Target, a DUF2750 domain-containing protein from Pseudomonas (possibly just one domain of it): MSRDDRLDYFLHKVSDFEEVWGLHDNGWATSGFADGEAVPFWPEAALAMSCATAEWSGYEARSIPLGDFLVKWLPGMQADRRVCQVFPVPQCQGLVMTADDLARALWQVMD

Starting binder, a 64-residue minibinder: MSLDKYTKRELRITRIVMKAYGIPLTDEEIYRVITEFSFESLEELFKEVVEYVLENGDTYGELR

Modelled complex:
Amino acid sequence: MSRDDRLDYFLHKVSDFEEVWGLHDNGWATSGFADGEAVPFWPEAALAMSCATAEWSGYEARSIPLGDFLVKWLPGMQADRRVCQVFPVPQCQGLVMTADDLARALWQVMD
Amino acid sequence: MSLDKYTKRELRITRIVMKAYGIPLTDEEIYRVITEFSFESLEELFKEVVEYVLENGDTYGELR
């Protein structure tokens, strides 16, 4: 499944079920870069748990209601210049998107 | 009054947003809010909610 296919799956699954998943253990998981942080998100709990290895060992899947994601998470992340990593898998990083681009994409599929 | 002037996307996003604030409004109630506060669109209402959230620092959870 390509990154573009995973983005499409993420957008429609999140729209249908109205929840987004992250990994959480005394704070939400991030992926550090020299130039900033990316926050990973998954369309399903099991898919998030498949990545709970290595640096994310001991994290648990936790849901974010889509309403909170749209009005609190993505705007706050954009204001803080934090990017999203959409649907990582154990063998491949997720698609890195700005919070504004992800919000726009979610808006467009919710018809 | 007719909700047909708003897209399905606009009505759905508004409902989802209001539910996140603990106010699960019907489509009819959302229409009243928009018309009473003279918003040109549900997108405008969404932007006002986002502006409020940012101004009050009620954003995302603590990152690790």

The site has two parts. The binder's first and third helices lie against a largely nonpolar helical surface that includes target L66, V71, P75, W107 and M110, with charged E18 and K72 at its edges. The binder's C-terminal tail runs past target W73, D80 and R82 toward the loop holding D25 and W28.

All structures and outcomes here come from a structure prediction model, and real binding may differ. Each candidate is compared with the baseline, the best design up to that point.

Q: Binder A20 rests against target G67 and D68, while binder Y60 lies on target W73, G76 and M77 and hydrogen-bonds to D80 and R82. What does A20H/Y60H do?

A: Predicted binding is much weaker, and no reliable bound arrangement emerges. Histidine may be too bulky at position 20, or too short and polar to stand in for tyrosine at 60. The pair cannot tell us which.

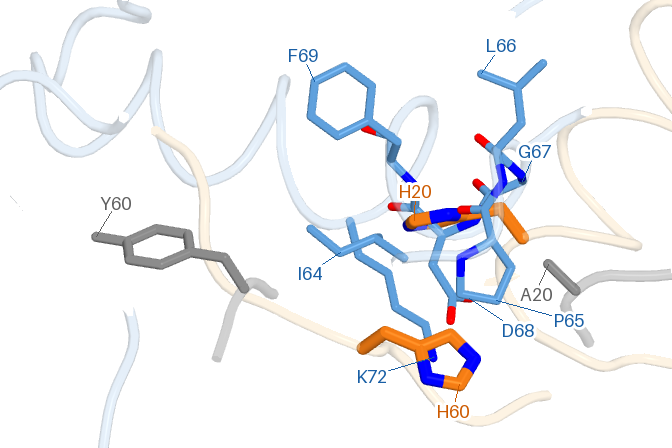
A20H/Y60H is overlaid on the baseline pose near target G67, D68 and K72, with old side chains gray, new ones orange and target residues blue. Here and below, any dashes link polar atoms that lie close in one sampled model; the text goes by what most predictions agree on, which may be fewer bonds.

Q: Binder V53, in the third helix, touches target K72. How does V53L fare?

A: The modelled interface improves, and this becomes the baseline. L53 keeps K72 and also reaches target V71, so its extra length probably fills nonpolar space that valine leaves open. Elsewhere, binder R9 picks up target D111 and binder A20 gains a backbone hydrogen bond to target K72, which binder Y21 stops touching.

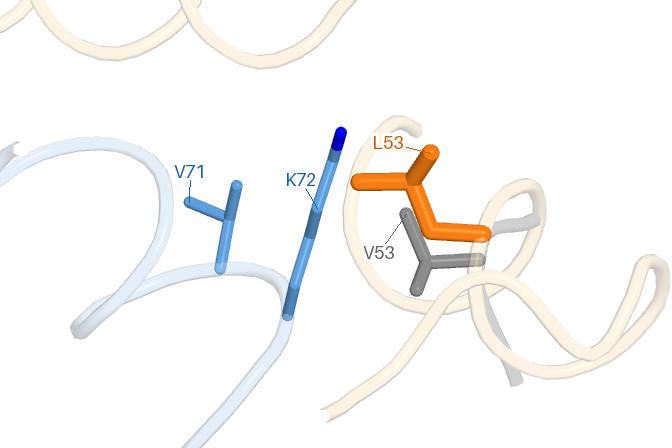
V53L is shown beside target V71 and K72.

Q: In the binder's tail, D58 forms a salt bridge with target K72, and E62 makes a backbone hydrogen bond with target W28. What follows from D58P/E62S?

A: Predicted affinity decreases sharply, with no dependable placement on the target. Proline cannot form the salt bridge and restricts the backbone, which could misdirect the tail, though serine may contribute too.

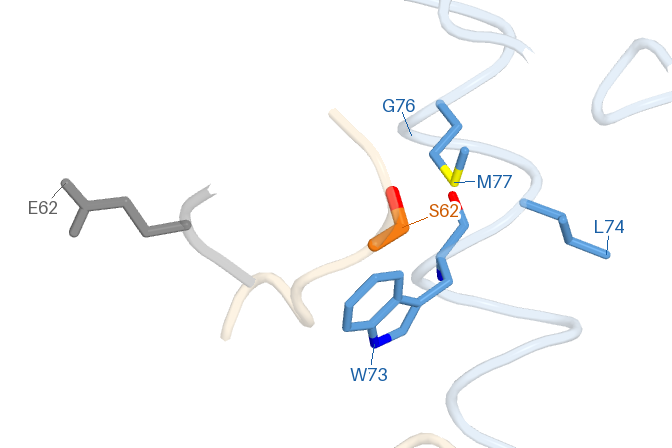
E62S is overlaid on the baseline pose near target W73, G76 and M77.

Q: Binder L54, in the third helix, leans on target P75, and binder Y60 spans target W73 to R82. What about L54I/Y60L?

A: This candidate is predicted to bind far worse, and its position on the target is uncertain. Leucine lacks the flat ring and hydroxyl that let tyrosine combine packing with hydrogen bonding. That is a plausible cause, but isoleucine also changes the shape facing P75.

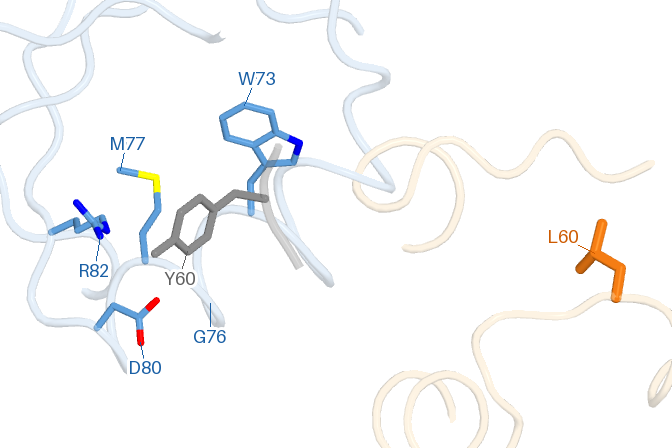
Y60L is overlaid on the baseline pose among target W73, G76, M77, D80 and R82.

Q: Binder E44, in the third helix, has no lasting contact with the target. Does E44K matter?

A: Yes, predicted binding is weaker. K44 makes no lasting contact either, so the contacts offer no explanation. Reversing a charge might disturb the binder's own electrostatics.

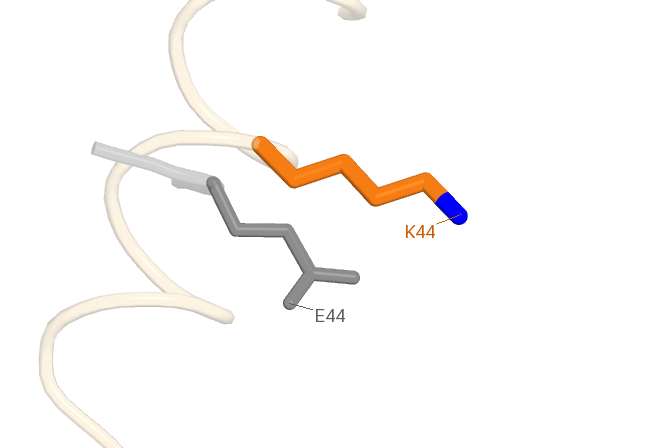
E44K is shown with no target residue close enough to draw.

Q: Binder E29, in the second helix, is also out of steady contact with the target. What happens with E29K?

A: The modelled interface deteriorates severely, and the binder finds no convincing pose. Again the contacts give no reason, although an effect on the binder's fold or overall charge is conceivable.

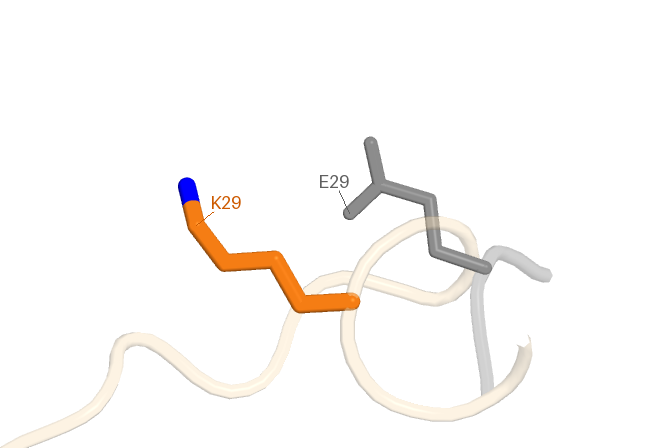
E29K is overlaid on the baseline pose, with no target residue near enough to draw.

Q: In the binder's first helix, R12 hydrogen-bonds to the backbone of target S15 and forms a salt bridge with E18, while A20 touches target G67, D68 and K72. What comes of R12L/A20S?

A: Predicted affinity increases greatly, and both replacements join V53L in the baseline. L12 nestles against target L66, W107 and M110, whereas S20 has no persistent contact. Binder K8 now hydrogen-bonds to the backbones of target S15 and M110, and binder T7 meets target D111.

Leucine likely suits this greasy patch better than arginine, while K8 takes over the polar role next door. Since the replacements arrive together, neither can claim the gain alone.

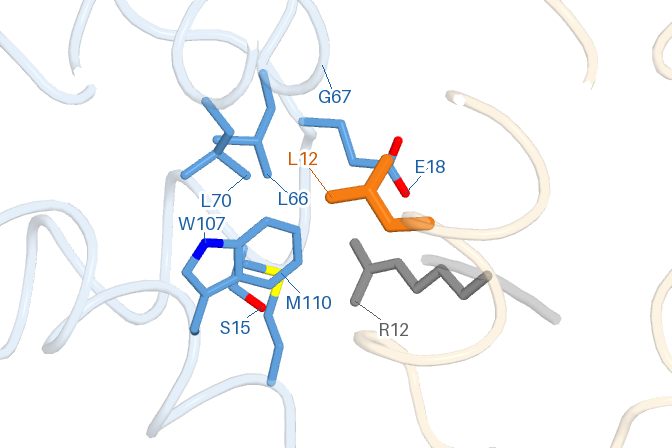
R12L is shown with target S15, E18, L66, W107 and M110.

Q: Binder L54 sits on target P75, and binder G61 in the tail only grazes target W28 and W73. How does L54N/G61R compare?

A: Predicted binding is far weaker. N54 merely brushes target V71 and P75, and R61 hardly reaches target D80. Binder L63 gains target W73, but binder V50 loses target P75 and binder Y60 no longer packs against target R82. Polar asparagine is probably a poor cover for a proline ring, and losing glycine may deny the tail a bend it needs.

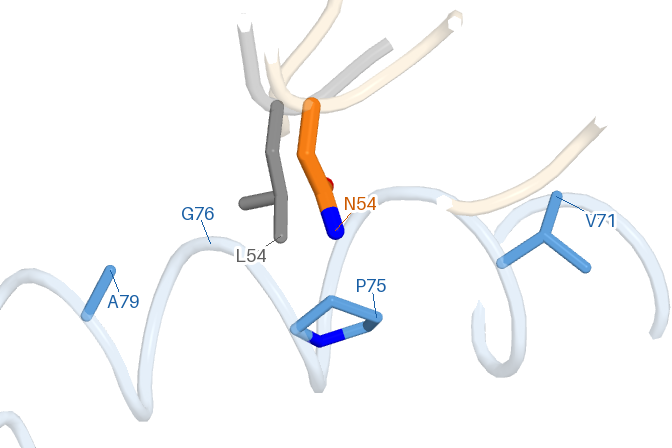
L54N is shown near target V71, P75, G76 and A79.

Q: Binder R9, in the first helix, lies along target W107 and M110 and shares a backbone hydrogen bond with M110. What is the effect of R9Y?

A: The design is predicted to bind much worse. Y9 keeps those contacts and even adds target D111, so the contacts do not account for the drop. Arginine's flexibility, or its positive charge near acidic D111, may matter.

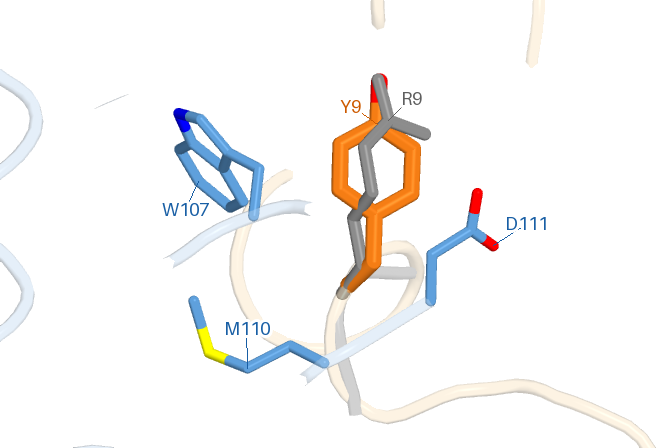
R9Y is shown against target W107, M110 and D111.

Q: Binder L12 contacts target L66, W107 and M110, and binder L63 in the tail contacts target T30, V39 and R82. What does L12Y/L63Y bring?

A: The modelled interface deteriorates greatly. Y12 keeps leucine's partners, adds target G67 and hydrogen-bonds to target E18. Y63, however, leaves its patch and only skims target G27 and W28, while binder E62 and R64 lose hydrogen bonds to the backbones of target W28 and D25, respectively. A dislodged tail is a likely cause, though crowding at position 12 is also possible.

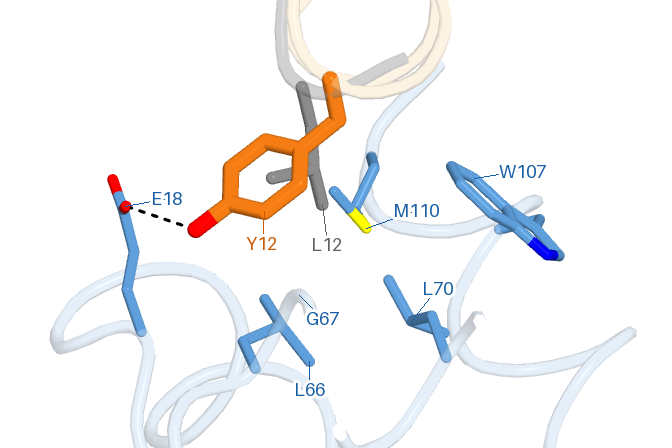
L12Y is shown among target E18, L66, G67, W107 and M110.

Q: Binder E62 holds target W28 through a backbone hydrogen bond. Where does E62V lead?

A: Predicted affinity decreases. V62 loses that bond, binder L63 shifts from target T30 and V39 to W73, and binder D58 stops packing on target K72. A side chain can apparently influence a backbone contact, perhaps by changing the conformation the tail prefers.

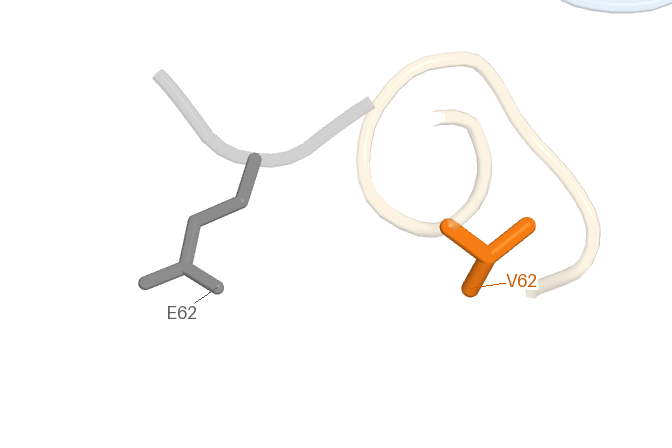
E62V is shown with the old binder overlaid on the new pose and no target residue close enough to draw.

Q: Binder R9 lies on target W107 and M110, and binder Y60 hydrogen-bonds to target D80 and R82. What is the result of R9L/Y60L?

A: Predicted binding is much weaker, with no trustworthy pose. Leucine removes the charge at 9 and the ring and hydroxyl at 60, and either loss could matter. Every candidate so far without Y60 has lacked a reliable pose, which suggests an anchor, although each carried a second replacement.

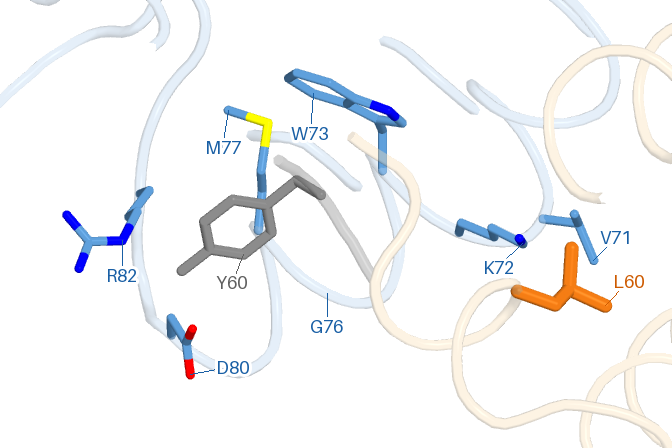
Y60L is overlaid on the baseline pose beside target W73, G76, M77, D80 and R82.

Q: Binder R15, in the first helix, forms a salt bridge with target E18. What does R15Q change?

A: Predicted affinity is essentially unchanged, and the baseline keeps R15. Q15 has no steady partner on the target. The bridge seems dispensable, possibly because binder K8 also pairs with E18.

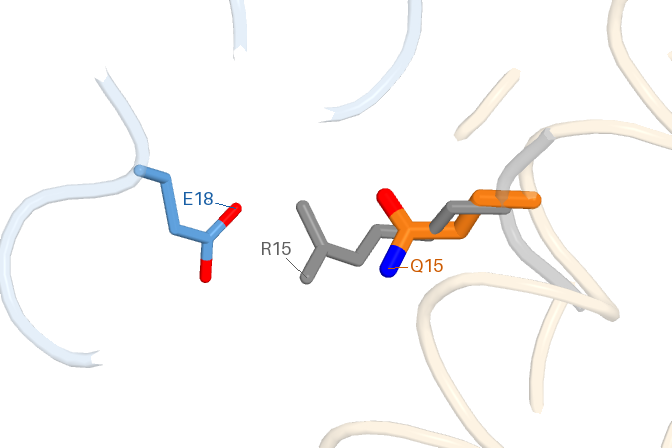
R15Q is shown next to target E18.

Q: Binder D58 packs against target K72 and pairs with its charge. How does D58P do alone?

A: The modelled interface deteriorates drastically. P58 makes no stable contact, binder T59 loses target G76, and binder E62 loses its backbone bond to target W28. This replacement is thus enough to cause a large drop without E62S. The missing charge and the rigid backbone are both plausible reasons.

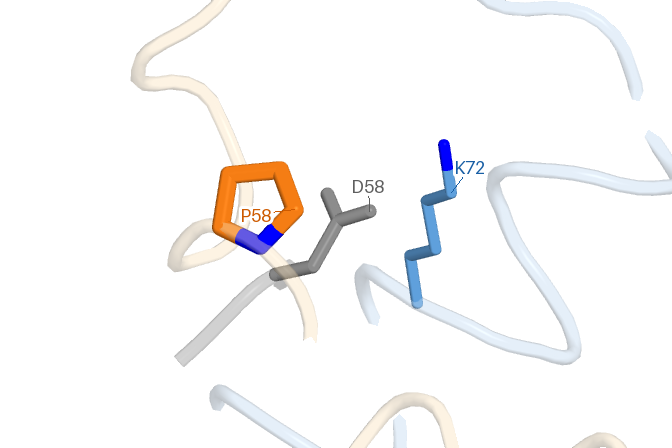
D58P is shown next to target K72.

Q: Binder L63 rests on target T30, V39 and R82. What happens with L63I?

A: The candidate is predicted to bind about equally well, so L63 stays. I63 keeps T30 and R82 but loses V39, while binder R64 gains a hydrogen bond to target Y59. A nonpolar side chain of the same size appears to serve here.

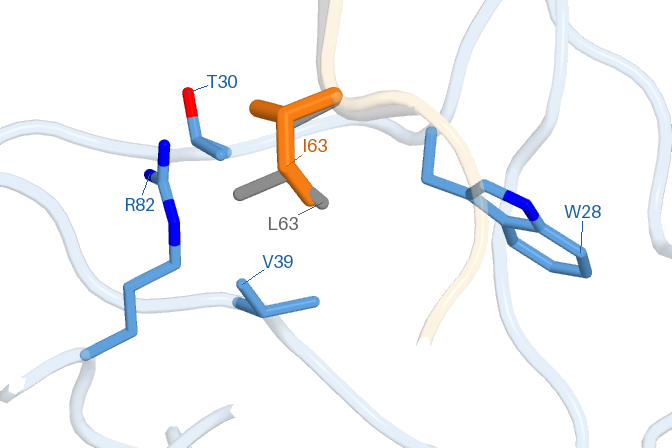
L63I is shown with target W28, T30, V39 and R82.

Q: In the binder's first helix, K8 hydrogen-bonds to the backbones of target S15 and M110 and forms a salt bridge with E18, while K19 just brushes target D68. What about K8I/K19E?

A: Predicted affinity decreases steeply. I8 retains only its contacts with M110, and E19 has no lasting partner. Isoleucine cannot replace lysine's charged tip, and glutamate may be repelled by D68, so both could contribute.

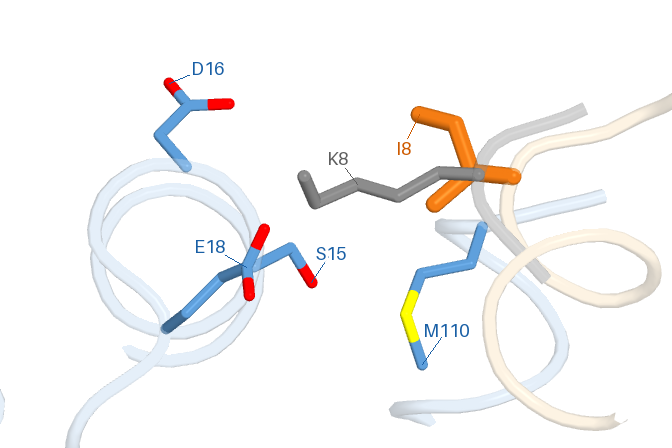
K8I is shown near target S15, D16, E18 and M110.

Q: Binder L53 touches target V71 and K72, and binder L63 touches target T30, V39 and R82. How does L53I/L63F turn out?

A: It is predicted to bind worse. I53 keeps the same partners, and F63 adds target W28 and W73. Yet binder D58, T59 and Y60 lose their packing on target K72, G76 and R82, respectively. The larger ring may gain contacts at the expense of the rest of the tail, or isoleucine may fit the helix less well.

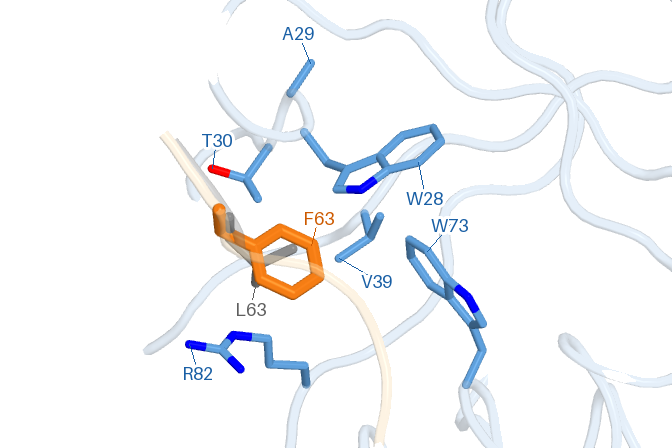
L63F is shown among target W28, T30, V39, W73 and R82.

The best design overall carries R12L/A20S/V53L. Its interface is modelled with confidence, and its predicted binding is far stronger than that of the starting binder.

Final binder: MSLDKYTKRELLITRIVMKSYGIPLTDEEIYRVITEFSFESLEELFKEVVEYLLENGDTYGELR

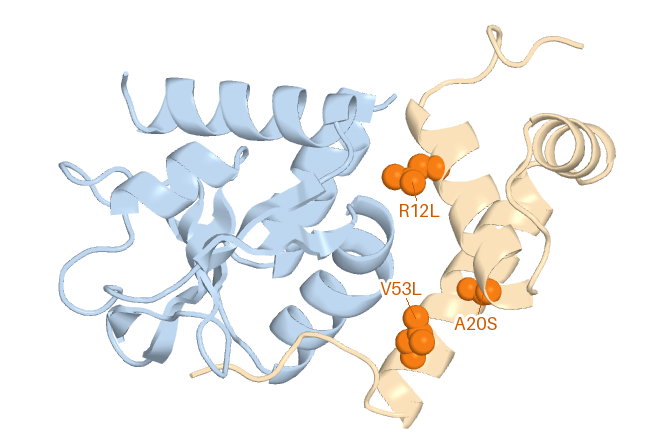
The final complex shows the target in pale blue and the binder in pale orange, with side chains that differ from the start as orange spheres.

For this target, the predictions favor medium-sized nonpolar side chains on the helical surface: binder L12 against target L66, W107 and M110, binder L53 against target V71 and K72, and binder L54 on target P75. Binder I13, I16, F46 and V50 complete that face, though they are untested. At the rim, the predictions favor long, positive side chains, with binder K8 reaching target S15 and E18 and binder R9 lying along target W107 and M110. Binder position 15 tolerates glutamine.

In the tail, they favor an acidic binder D58 opposite target K72, binder Y60 for both packing and hydrogen bonds to target D80 and R82, and binder E62 with its backbone bond to target W28. Leucine or isoleucine suits binder position 63, beside target T30 and R82.

They weigh against proline at binder position 58, valine at 62, tyrosine at 9 and lysine at 29 or 44, even though those last two positions make no steady contact with the target. On the less certain evidence of paired replacements, they also discourage rings at 12 or 63 and the loss of K8, L54, Y60 or G61.